Q: The target is a bacterial phosphoribosyltransferase domain-containing protein, and the binder is a 79-residue minibinder. The two starting sequences are as follows.
Target: MLTDDKVSLSFTEISRRLRALQLPPADHVVGIGRGGIVPAAMLAHQLGLPMTVLSLNYRDDANQPRYEAPQRLAPLPDLPAGARLLLVDDVSVTGRTLDAAKALLPGHVITTVVLKGKGDHVLFPEVPECVLWPWRPELASQLG
Starting binder: QFFFKAFSKENLKIIAETLLAFKKNLKDEIKKNGGFDYGDFDDFDFNFDEDDFEKQQKKIEKLLEKMLDKLDKLVEKNQ

Predicted structure:
């Protein structure tokens, strides 16, 4: 049950939901940084798959084209041609970040996994938008 | 077969900052479930001023593996 406060979800709850997903076979997990790193690591560990981090936490609120960001400073690891990917993020409101990530990963069958929002698999479709993820850095301490 | 690959030193920094929060909060959840085993990752330290990318990547891989193993055991215990 939600209140005016944010919902806190435990690591064990998230781990159980990830284990309960009915996912297609996959070869590699890709976590979209920064929010997707921990859930991707959890999923990769559960499935015994390698993982890679794709850093797409570049803002577009300055109305910059997405190709002006240095998202290509580091090359992607060589993935086998046609490797089946699990693409993981924490929250996907519009799907725009997932679409941008797919554009960087041509030639792969991609299944998306998100904790909330829009994706092929959604862990917490019943939870409102305000969640305190258990791995979230404490931004309040930085302000303090 | 590695669990983790990073693209750059900038990615390593982002991952390490995320893992510090992960480590802190996983310790709290273990404690809340009646355990008092902070394990081998209590002394984890990241030195971003070092230029040895491969050494730092291996530290991250080892920390992730240890934390995720403890999480798996916590989940199995609570089933």
């Amino acid at each position: 049950m939600l209140t005016d406060d944010k919902v806190s979800l435990s690591f064990t709850e998230i781990s159980r939901r990830l284990r309960a997903l009915q996912l297609p076979p996959a070869d590699h997990v890709v976590g979209i940084g920064r929010g997707g790193i921990v859930p991707a690591a959890m999923l990769a560990h559960q499935l015994g798959l390698p993982m890679t981090v794709l850093s797409l936490n570049y803002r577009d609120d300055a109305n910059q084209p997405r190709y002006e960001a240095p998202q290509r400073l580091a090359p992607l690891p060589d993935l086998p041609a046609g490797a089946r990917l699990l693409l993981v993020d924490d929250v996907s409101v519009t799907g725009r970040t997932l679409d941008a990530a797919k554009a960087l990963l041509p030639g792969h069958v991609i299944t998306t996994v998100v904790l909330k929002g829009k994706g092929d698999h959604v862990l917490f479709p019943e939870v409102p938008e305000c969640v305190l993820w258990p791995w979230r850095p404490e931004l309040a301490s930085q302000l303090g | 077969q590695f669990f983790f690959k990073a693209f750059s030193k900038e990615n390593l920094k982002i991952i390490a900052e995320t893992l510090l929060a992960f480590k802190k909060n996983l310790k709290d959840e273990i404690k809340k479930n009646g355990g008092f085993d902070y394990g081998d990752f209590d002394d984890f330290d990241f030195n971003f001023d070092e230029d040895d990318f491969e050494k730092q990547q291996k530290k991250i891989e080892k920390l992730l593996e240890k934390m995720l193993d403890k999480l798996d055991k916590l989940v199995e215990k609570n089933q």
Every structure here is a computer model, and every effect comes from comparing the interface scores a structure prediction model gives to two designs, so nothing has been measured.

Q: I would be grateful to learn whether the Ile15Asp + Asn25Met variant, with both replacements on the binder's first helix, is expected to keep, gain or lose binding relative to the current lead, here the starting design.

A: Likely to lose binding, and by a large margin, so the starting design stays the lead. In it, binder Ile15 sits against target Ile37 and Val53, while binder Asn25 touches target Phe11 and Pro134 and hydrogen-bonds to the backbone of Pro134. The variant's modelled interface is too uncertain to read new contacts from. A charged Asp facing two greasy target residues is a plausible culprit, but the pair was not separated.

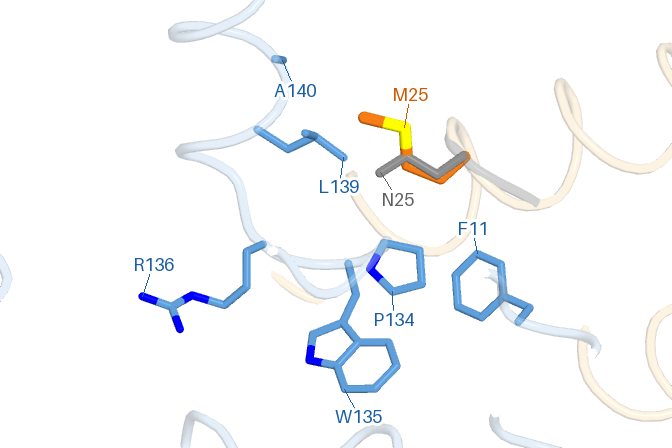
Asn25Met in close-up, with the old side chain gray, the new one orange and the target's residues, including Phe11, Pro134 and Trp135, blue. Here and below, any dashes link polar atoms that lie close in one sampled model; the discussion ignores those that don't recur across predictions.

Q: Which better describes the Asn78Gln variant, changed near the end of the second helix: a stronger binder than the current lead, or a weaker one?

A: Neither; it is predicted to bind about equally, and the lead is unchanged. Asn78 only grazes target Thr12 and Arg16. Gln78 hydrogen-bonds to both and rests against Thr12, and binder Lys24 gains a contact with target Ala140. The contacts do not show why these additions bring no gain.

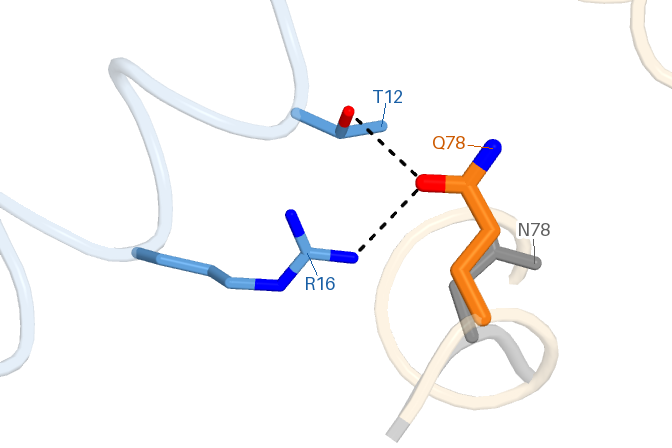
Asn78Gln in close-up beside target residues Thr12 and Arg16.

Q: Does Gln1Glu, at the binder's first residue, leave binding intact?

A: Yes, it is predicted to be essentially untouched, and the lead stays as it was. Neither Gln1 nor Glu1 holds a steady contact with the target, which probably explains why the added negative charge matters so little.

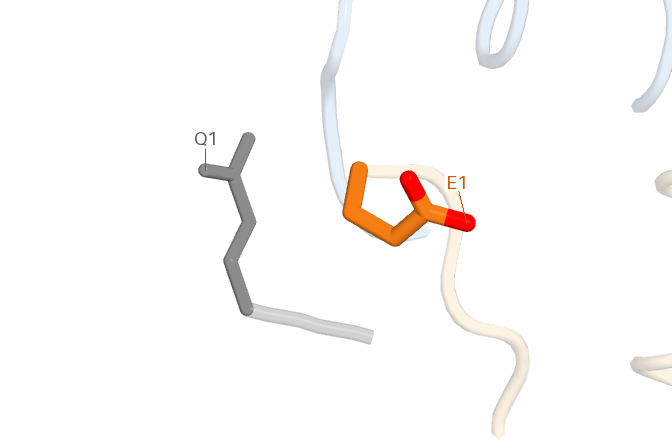
Gln1Glu in close-up, with the old binder laid onto the new pose and no target residue close enough to be drawn.

Q: Were the binder to carry Ala21Phe, on the first helix, how would it fare against the target relative to the current lead?

A: Likely on par with it, so the lead does not change. Ala21 already touches target Pro137, and Phe21 touches the same residue. The much larger aromatic ring adds no new steady partner, which may be why the prediction barely moves.

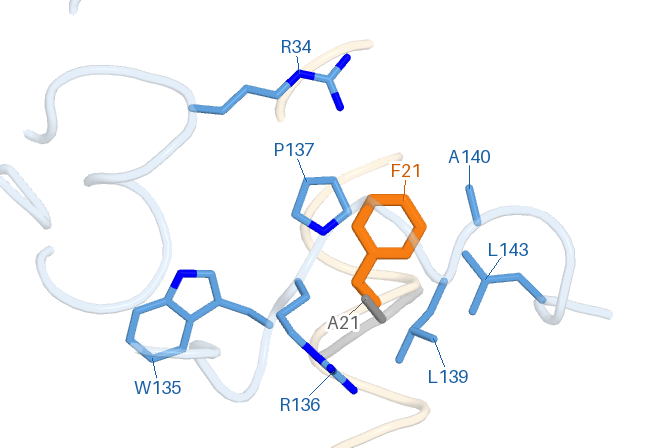
Ala21Phe in close-up, with target residues including Trp135, Pro137 and Ala140.

Q: I would be grateful to learn whether the Glu17Ile variant, also on the first helix, is expected to keep, gain or lose binding to the target.

A: Likely to keep it, and the lead stands. Glu17 forms a salt bridge with target Arg34; Ile17 cannot, and finds no steady contact instead. Binder Glu29 also loses its hydrogen bond to target Thr12. The level outcome suggests that this charge pair contributes little to the predicted binding.

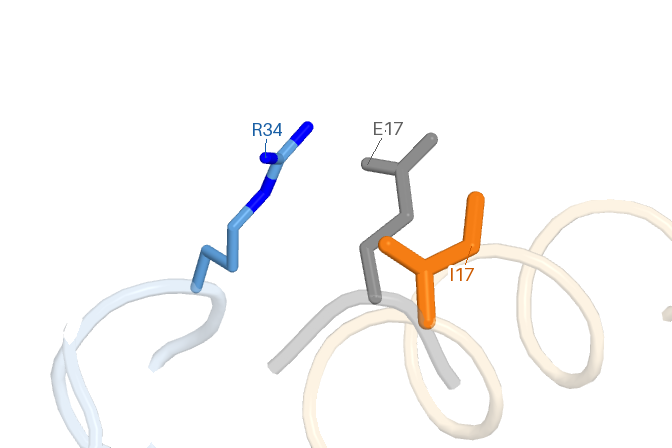
Glu17Ile in close-up beside target Arg34.

Q: Which better describes the Leu26Ser + Leu74Ala variant, with one replacement on each helix: a stronger binder than the current lead, or a weaker one?

A: A much weaker one, by prediction, and it is not carried forward. Leu26 lies against target Phe11 and Leu74 against target Thr12; Ser26 and Ala74 hold neither contact. Binder Thr18 gains target Val38, but binder Phe4 loses Val53, Phe7 loses Pro77, and Lys5 loses a backbone hydrogen bond with Met51. The smaller side chains probably leave greasy surface uncovered, though the variant cannot say which replacement costs more.

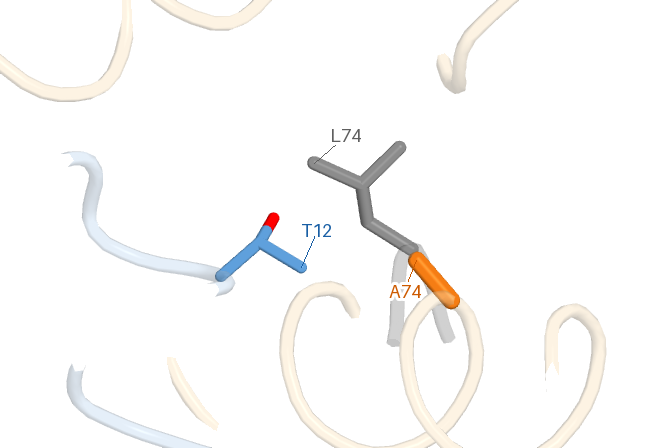
Leu74Ala in close-up beside target Thr12.

Q: Does Ser8Gly + Val75Phe, one replacement in a loop and one on the second helix, leave binding intact?

A: No, it is predicted to impair binding, and the lead is kept. Ser8 merely brushes target Ala74, and Gly8 has no steady contact. Val75 touches target Thr12, while Phe75 spreads over Thr12, Ser15, Arg16 and Arg19. Binder Phe22 gains Trp135, and binder Leu71 loses Thr12. More contacts thus accompany a worse result, which the contacts do not explain, and the blame cannot be assigned to either replacement.

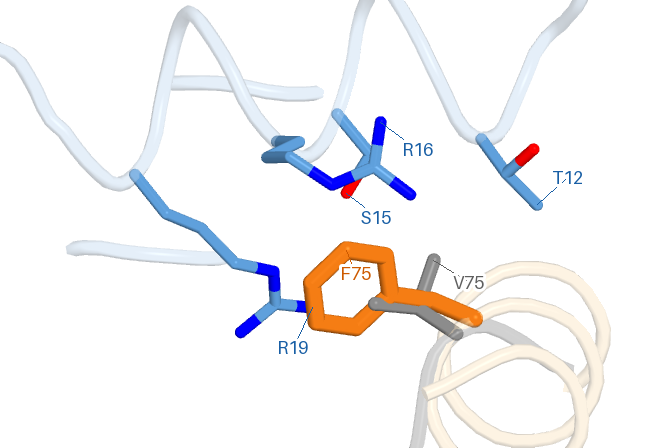
Val75Phe in close-up beside target residues Thr12, Ser15, Arg16 and Arg19.

Q: Were the binder to carry Leu68Ile + Leu74Met, both on the second helix, how would it fare against the target relative to the current lead?

A: Likely far worse, so the lead remains. Ile68 keeps all three of Leu68's target neighbours, Ala41, Met42 and His45. Met74 trades Thr12 for Phe11. Elsewhere, binder Asn25 loses its contact with Phe11, and Glu29 loses Ser10 and a hydrogen bond to the backbone of Phe11. The side chains' differing shapes may disturb the packing, but the two effects are not isolated.

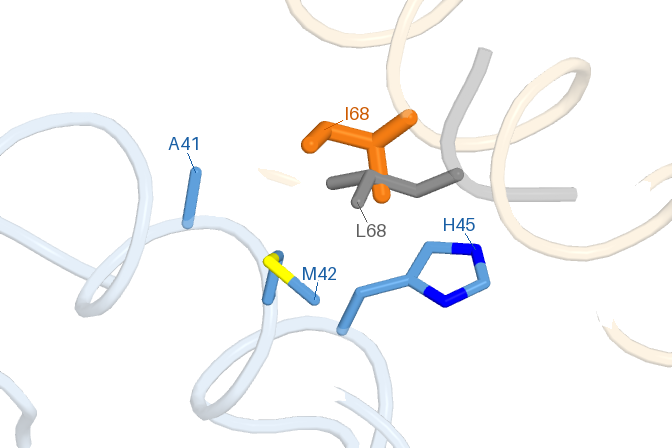
Leu68Ile in close-up beside target residues Ala41, Met42 and His45.

Q: I would be grateful to learn whether the Asn78Tyr variant is expected to keep, gain or lose binding to the target.

A: Likely to keep it, with no change of lead. Asn78 grazes target Thr12 and Arg16; Tyr78 grazes only Arg16. With Gln78 also predicted level, this position seems tolerant of polar side chains of quite different size.

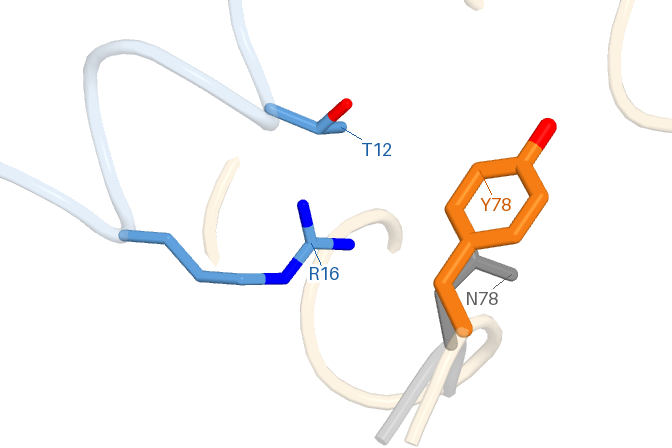
Asn78Tyr in close-up beside target residues Thr12 and Arg16.

Q: Which better describes the Leu68Gly variant: a stronger binder than the current lead, or a weaker one?

A: A far weaker one, by prediction, and the lead holds. Leu68 nestles against target Ala41, Met42 and His45, whereas Gly68 just grazes His45. Binder Asn25 gains Trp135, but Phe4 loses Val53, and Glu29 loses hydrogen bonds to Thr12's backbone and side chain. As the only replacement, it suggests that a greasy side chain is needed here.

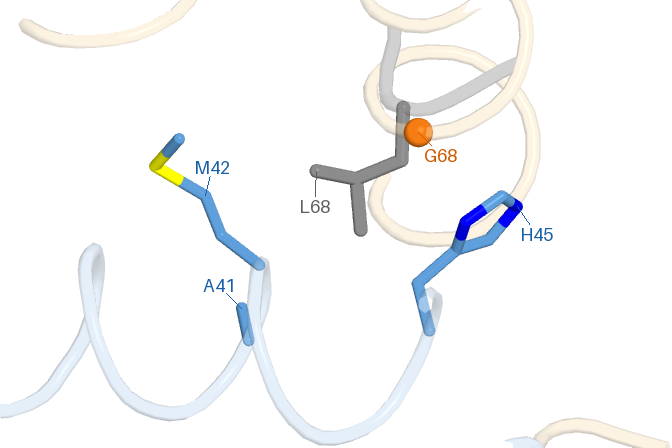
Leu68Gly in close-up beside target residues Ala41, Met42 and His45.

Q: Does Phe4Leu, on the binder's strand, leave binding intact?

A: Yes, and it is predicted to improve it, so Leu4 is carried forward in a new lead. Phe4 touches target Met51 and Val53; Leu4 keeps only Met51. The smaller side chain remains hydrophobic, but the contacts do not explain the gain.

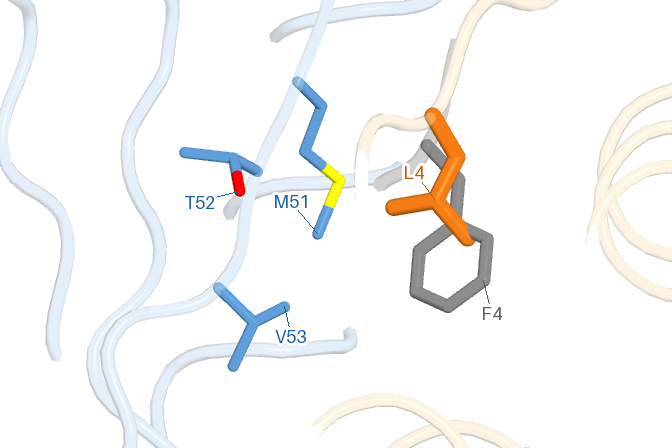
Phe4Leu in close-up beside target residues Met51, Thr52 and Val53.

Q: Were the binder to carry Phe3Gln + Thr18Gly, on the strand and the first helix, how would it fare against the target relative to the current lead?

A: Likely better, and both replacements join Leu4 in the new lead. Gln3 keeps Phe3's contact with target Pro50 and its backbone pairing with Met51. Thr18 touches target Ile37, while Gly18 only skims Ile37 and Val38. Binder Gln1 gains backbone pairing with Gly48, Leu19 gains Ile37, and Asn78's backbone bonds to Arg16. Against that, Phe2 loses Ala41, Glu29 loses Ser10, and Asn25 loses a hydrogen bond to Arg136's backbone. The gain belongs to the pair, as neither was tried alone.

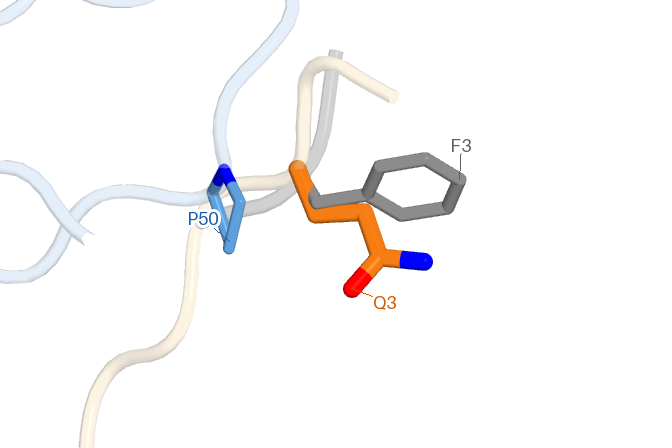
Phe3Gln in close-up beside target Pro50.

Q: I would be grateful to learn whether the Ala6Gly + Asp28Ala variant, in a loop and on the first helix, is expected to keep, gain or lose binding to the target.

A: Likely to lose binding, so the lead is retained. Ala6 has no steady contact, and Gly6 only skims target Thr52, Ala74 and Pro77; position 28 touches nothing steadily before or after. Binder Phe2 gains Ala41, Phe7 swaps Pro77 for Val53, and Ile15 gains Ile37, while Leu19 loses Ile37 and Asn78 its backbone bond to Arg16. This mixed picture does not settle the cause.

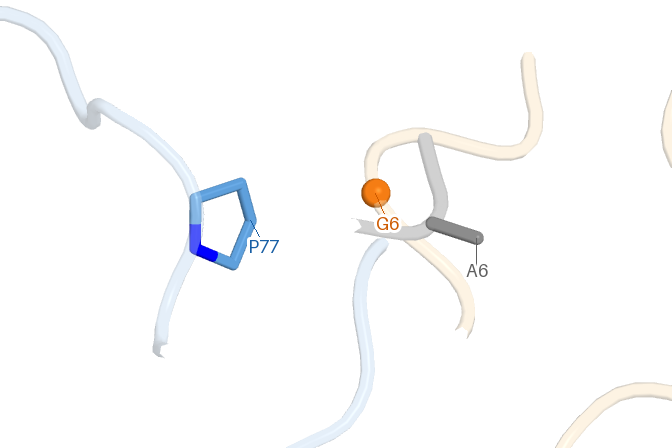
Ala6Gly in close-up beside target Pro77.

Q: Which better describes the Lys5Glu + Gly18Gln variant, on the strand and the first helix: a stronger binder than the current lead, or a weaker one?

A: A weaker one, by prediction, and the lead is unchanged. Glu5 keeps Lys5's backbone hydrogen bonds with target Met51 and Thr52, and Gln18 reaches Arg34 and Ile37. Binder Phe2 gains Ala41, Phe7 gains Val53 and Glu29 gains Ser10. However, Gln1 loses its pairing with Gly48, Asn11 its hydrogen bond to Val53's backbone, and Leu19 its contact with Ile37. Reversing the charge at position 5 may contribute, but the pair is not separated.

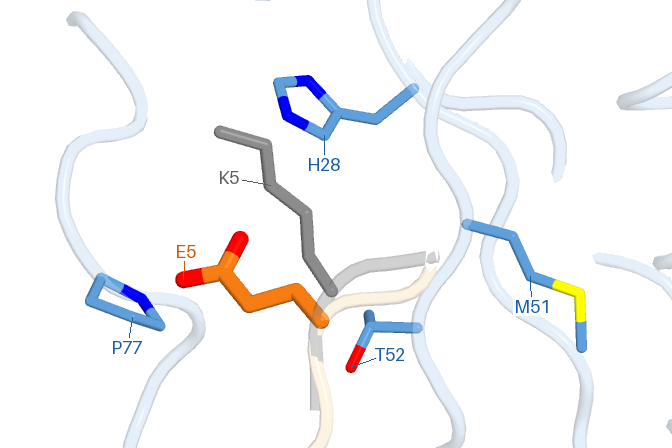
Lys5Glu in close-up beside target residues His28, Met51, Thr52 and Pro77.

Q: Does Phe7Met + Phe22Ile, in a loop and on the first helix, leave binding intact?

A: No, it is predicted to impair binding severely, and the lead stays. Phe7 touches target Pro77, whereas Met7 touches Thr52. Phe22 contacts Phe11, Val38 and Trp135; Ile22 loses Trp135, perhaps because it is smaller and not aromatic. Binder Ile14 gains Ile37, Ala21 gains Trp135, and Leu71 swaps Met42 for Thr12, but Leu19 loses Ile37 and Leu64 loses Ala41. The shares of the two replacements remain unknown.

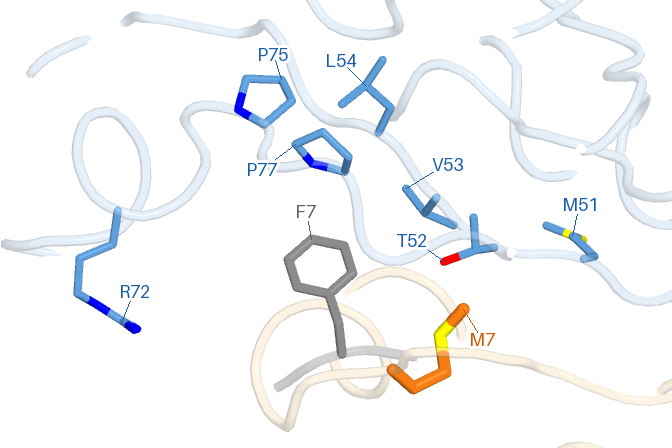
Phe7Met in close-up, with target residues including Met51, Thr52, Val53 and Pro77.

Q: Were the binder to carry Glu17Ala + Leu71Tyr, one replacement on each helix, how would it fare against the target relative to the current lead?

A: Likely far worse, so the lead is kept. Glu17 pairs with target Arg34, and Leu71 lies against Phe11 and Met42. The model places the variant too uncertainly to describe new contacts. Since Glu17Ile cost nothing in the earlier background, suspicion leans towards the bulkier, more polar Tyr71, without proof.

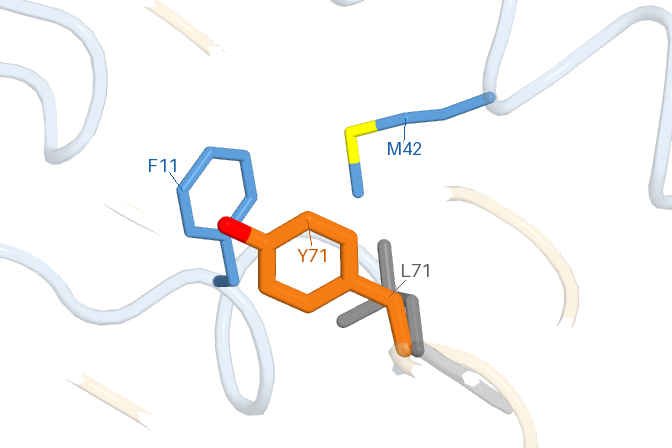
Leu71Tyr in close-up beside target residues Phe11 and Met42.

Q: I would be grateful to learn whether the Phe7Gln variant is expected to keep, gain or lose binding to the target.

A: Likely to keep it, and the lead is not replaced. Phe7 touches target Pro77; Gln7 also meets Pro75 and Leu76 and hydrogen-bonds to Thr52. This position evidently need not be aromatic in the predictions, which makes Phe22Ile the likelier problem in the earlier pair, though Met7 was never tried alone.

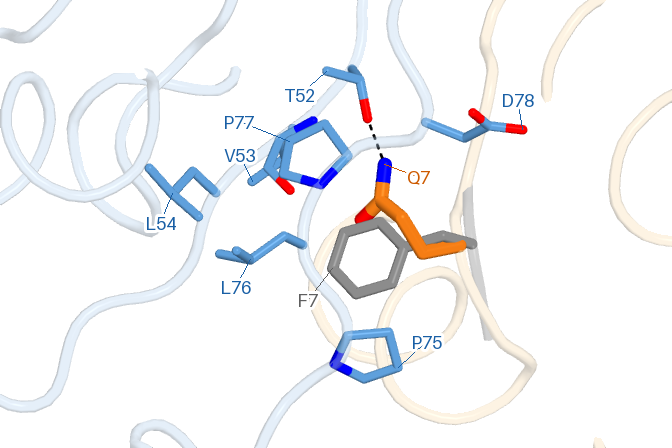
Phe7Gln in close-up, with target residues including Thr52, Pro75, Leu76 and Pro77.

Q: Which design is the overall best?

A: It is the one carrying Phe3Gln + Phe4Leu + Thr18Gly, predicted to bind better than the starting design.
Final binder: QFQLKAFSKENLKIIAEGLLAFKKNLKDEIKKNGGFDYGDFDDFDFNFDEDDFEKQQKKIEKLLEKMLDKLDKLVEKNQ

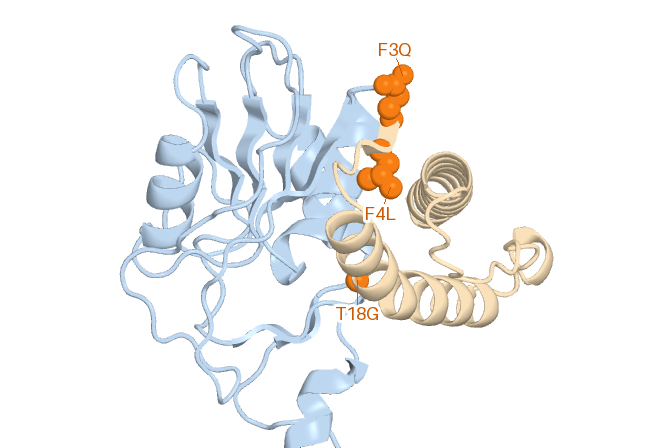
The whole final complex, with the target pale blue, the binder pale orange and the side chains that differ from the start shown as orange spheres.

Q: What does this target want from a binder?

A: The predictions favor a greasy face on the two helices. Leu68, set against target Ala41, Met42 and His45, has the clearest support, since Gly alone is costly there. Ile15, Phe22, Leu26, Leu71 and Leu74 are best left hydrophobic, with Phe22 kept aromatic; their evidence comes only from paired replacements. Val75 is best left small, with the same doubt.

On the strand, backbone pairing with target Met51 persists through changes of side chain. Leu is favored over Phe at position 4. Gln3 and Gly18 are favored together, while Lys5 is the safer choice over Glu, again from a pair.

Positions 1, 7, 21 and 78 tolerate the single replacements tried, and the salt bridge from Glu17 to target Arg34 looks dispensable, at least in the starting design. What to avoid is cutting away or adding polarity to the greasy helix face, and assuming that more contacts mean better predicted binding: Phe75 gained several and still fared worse.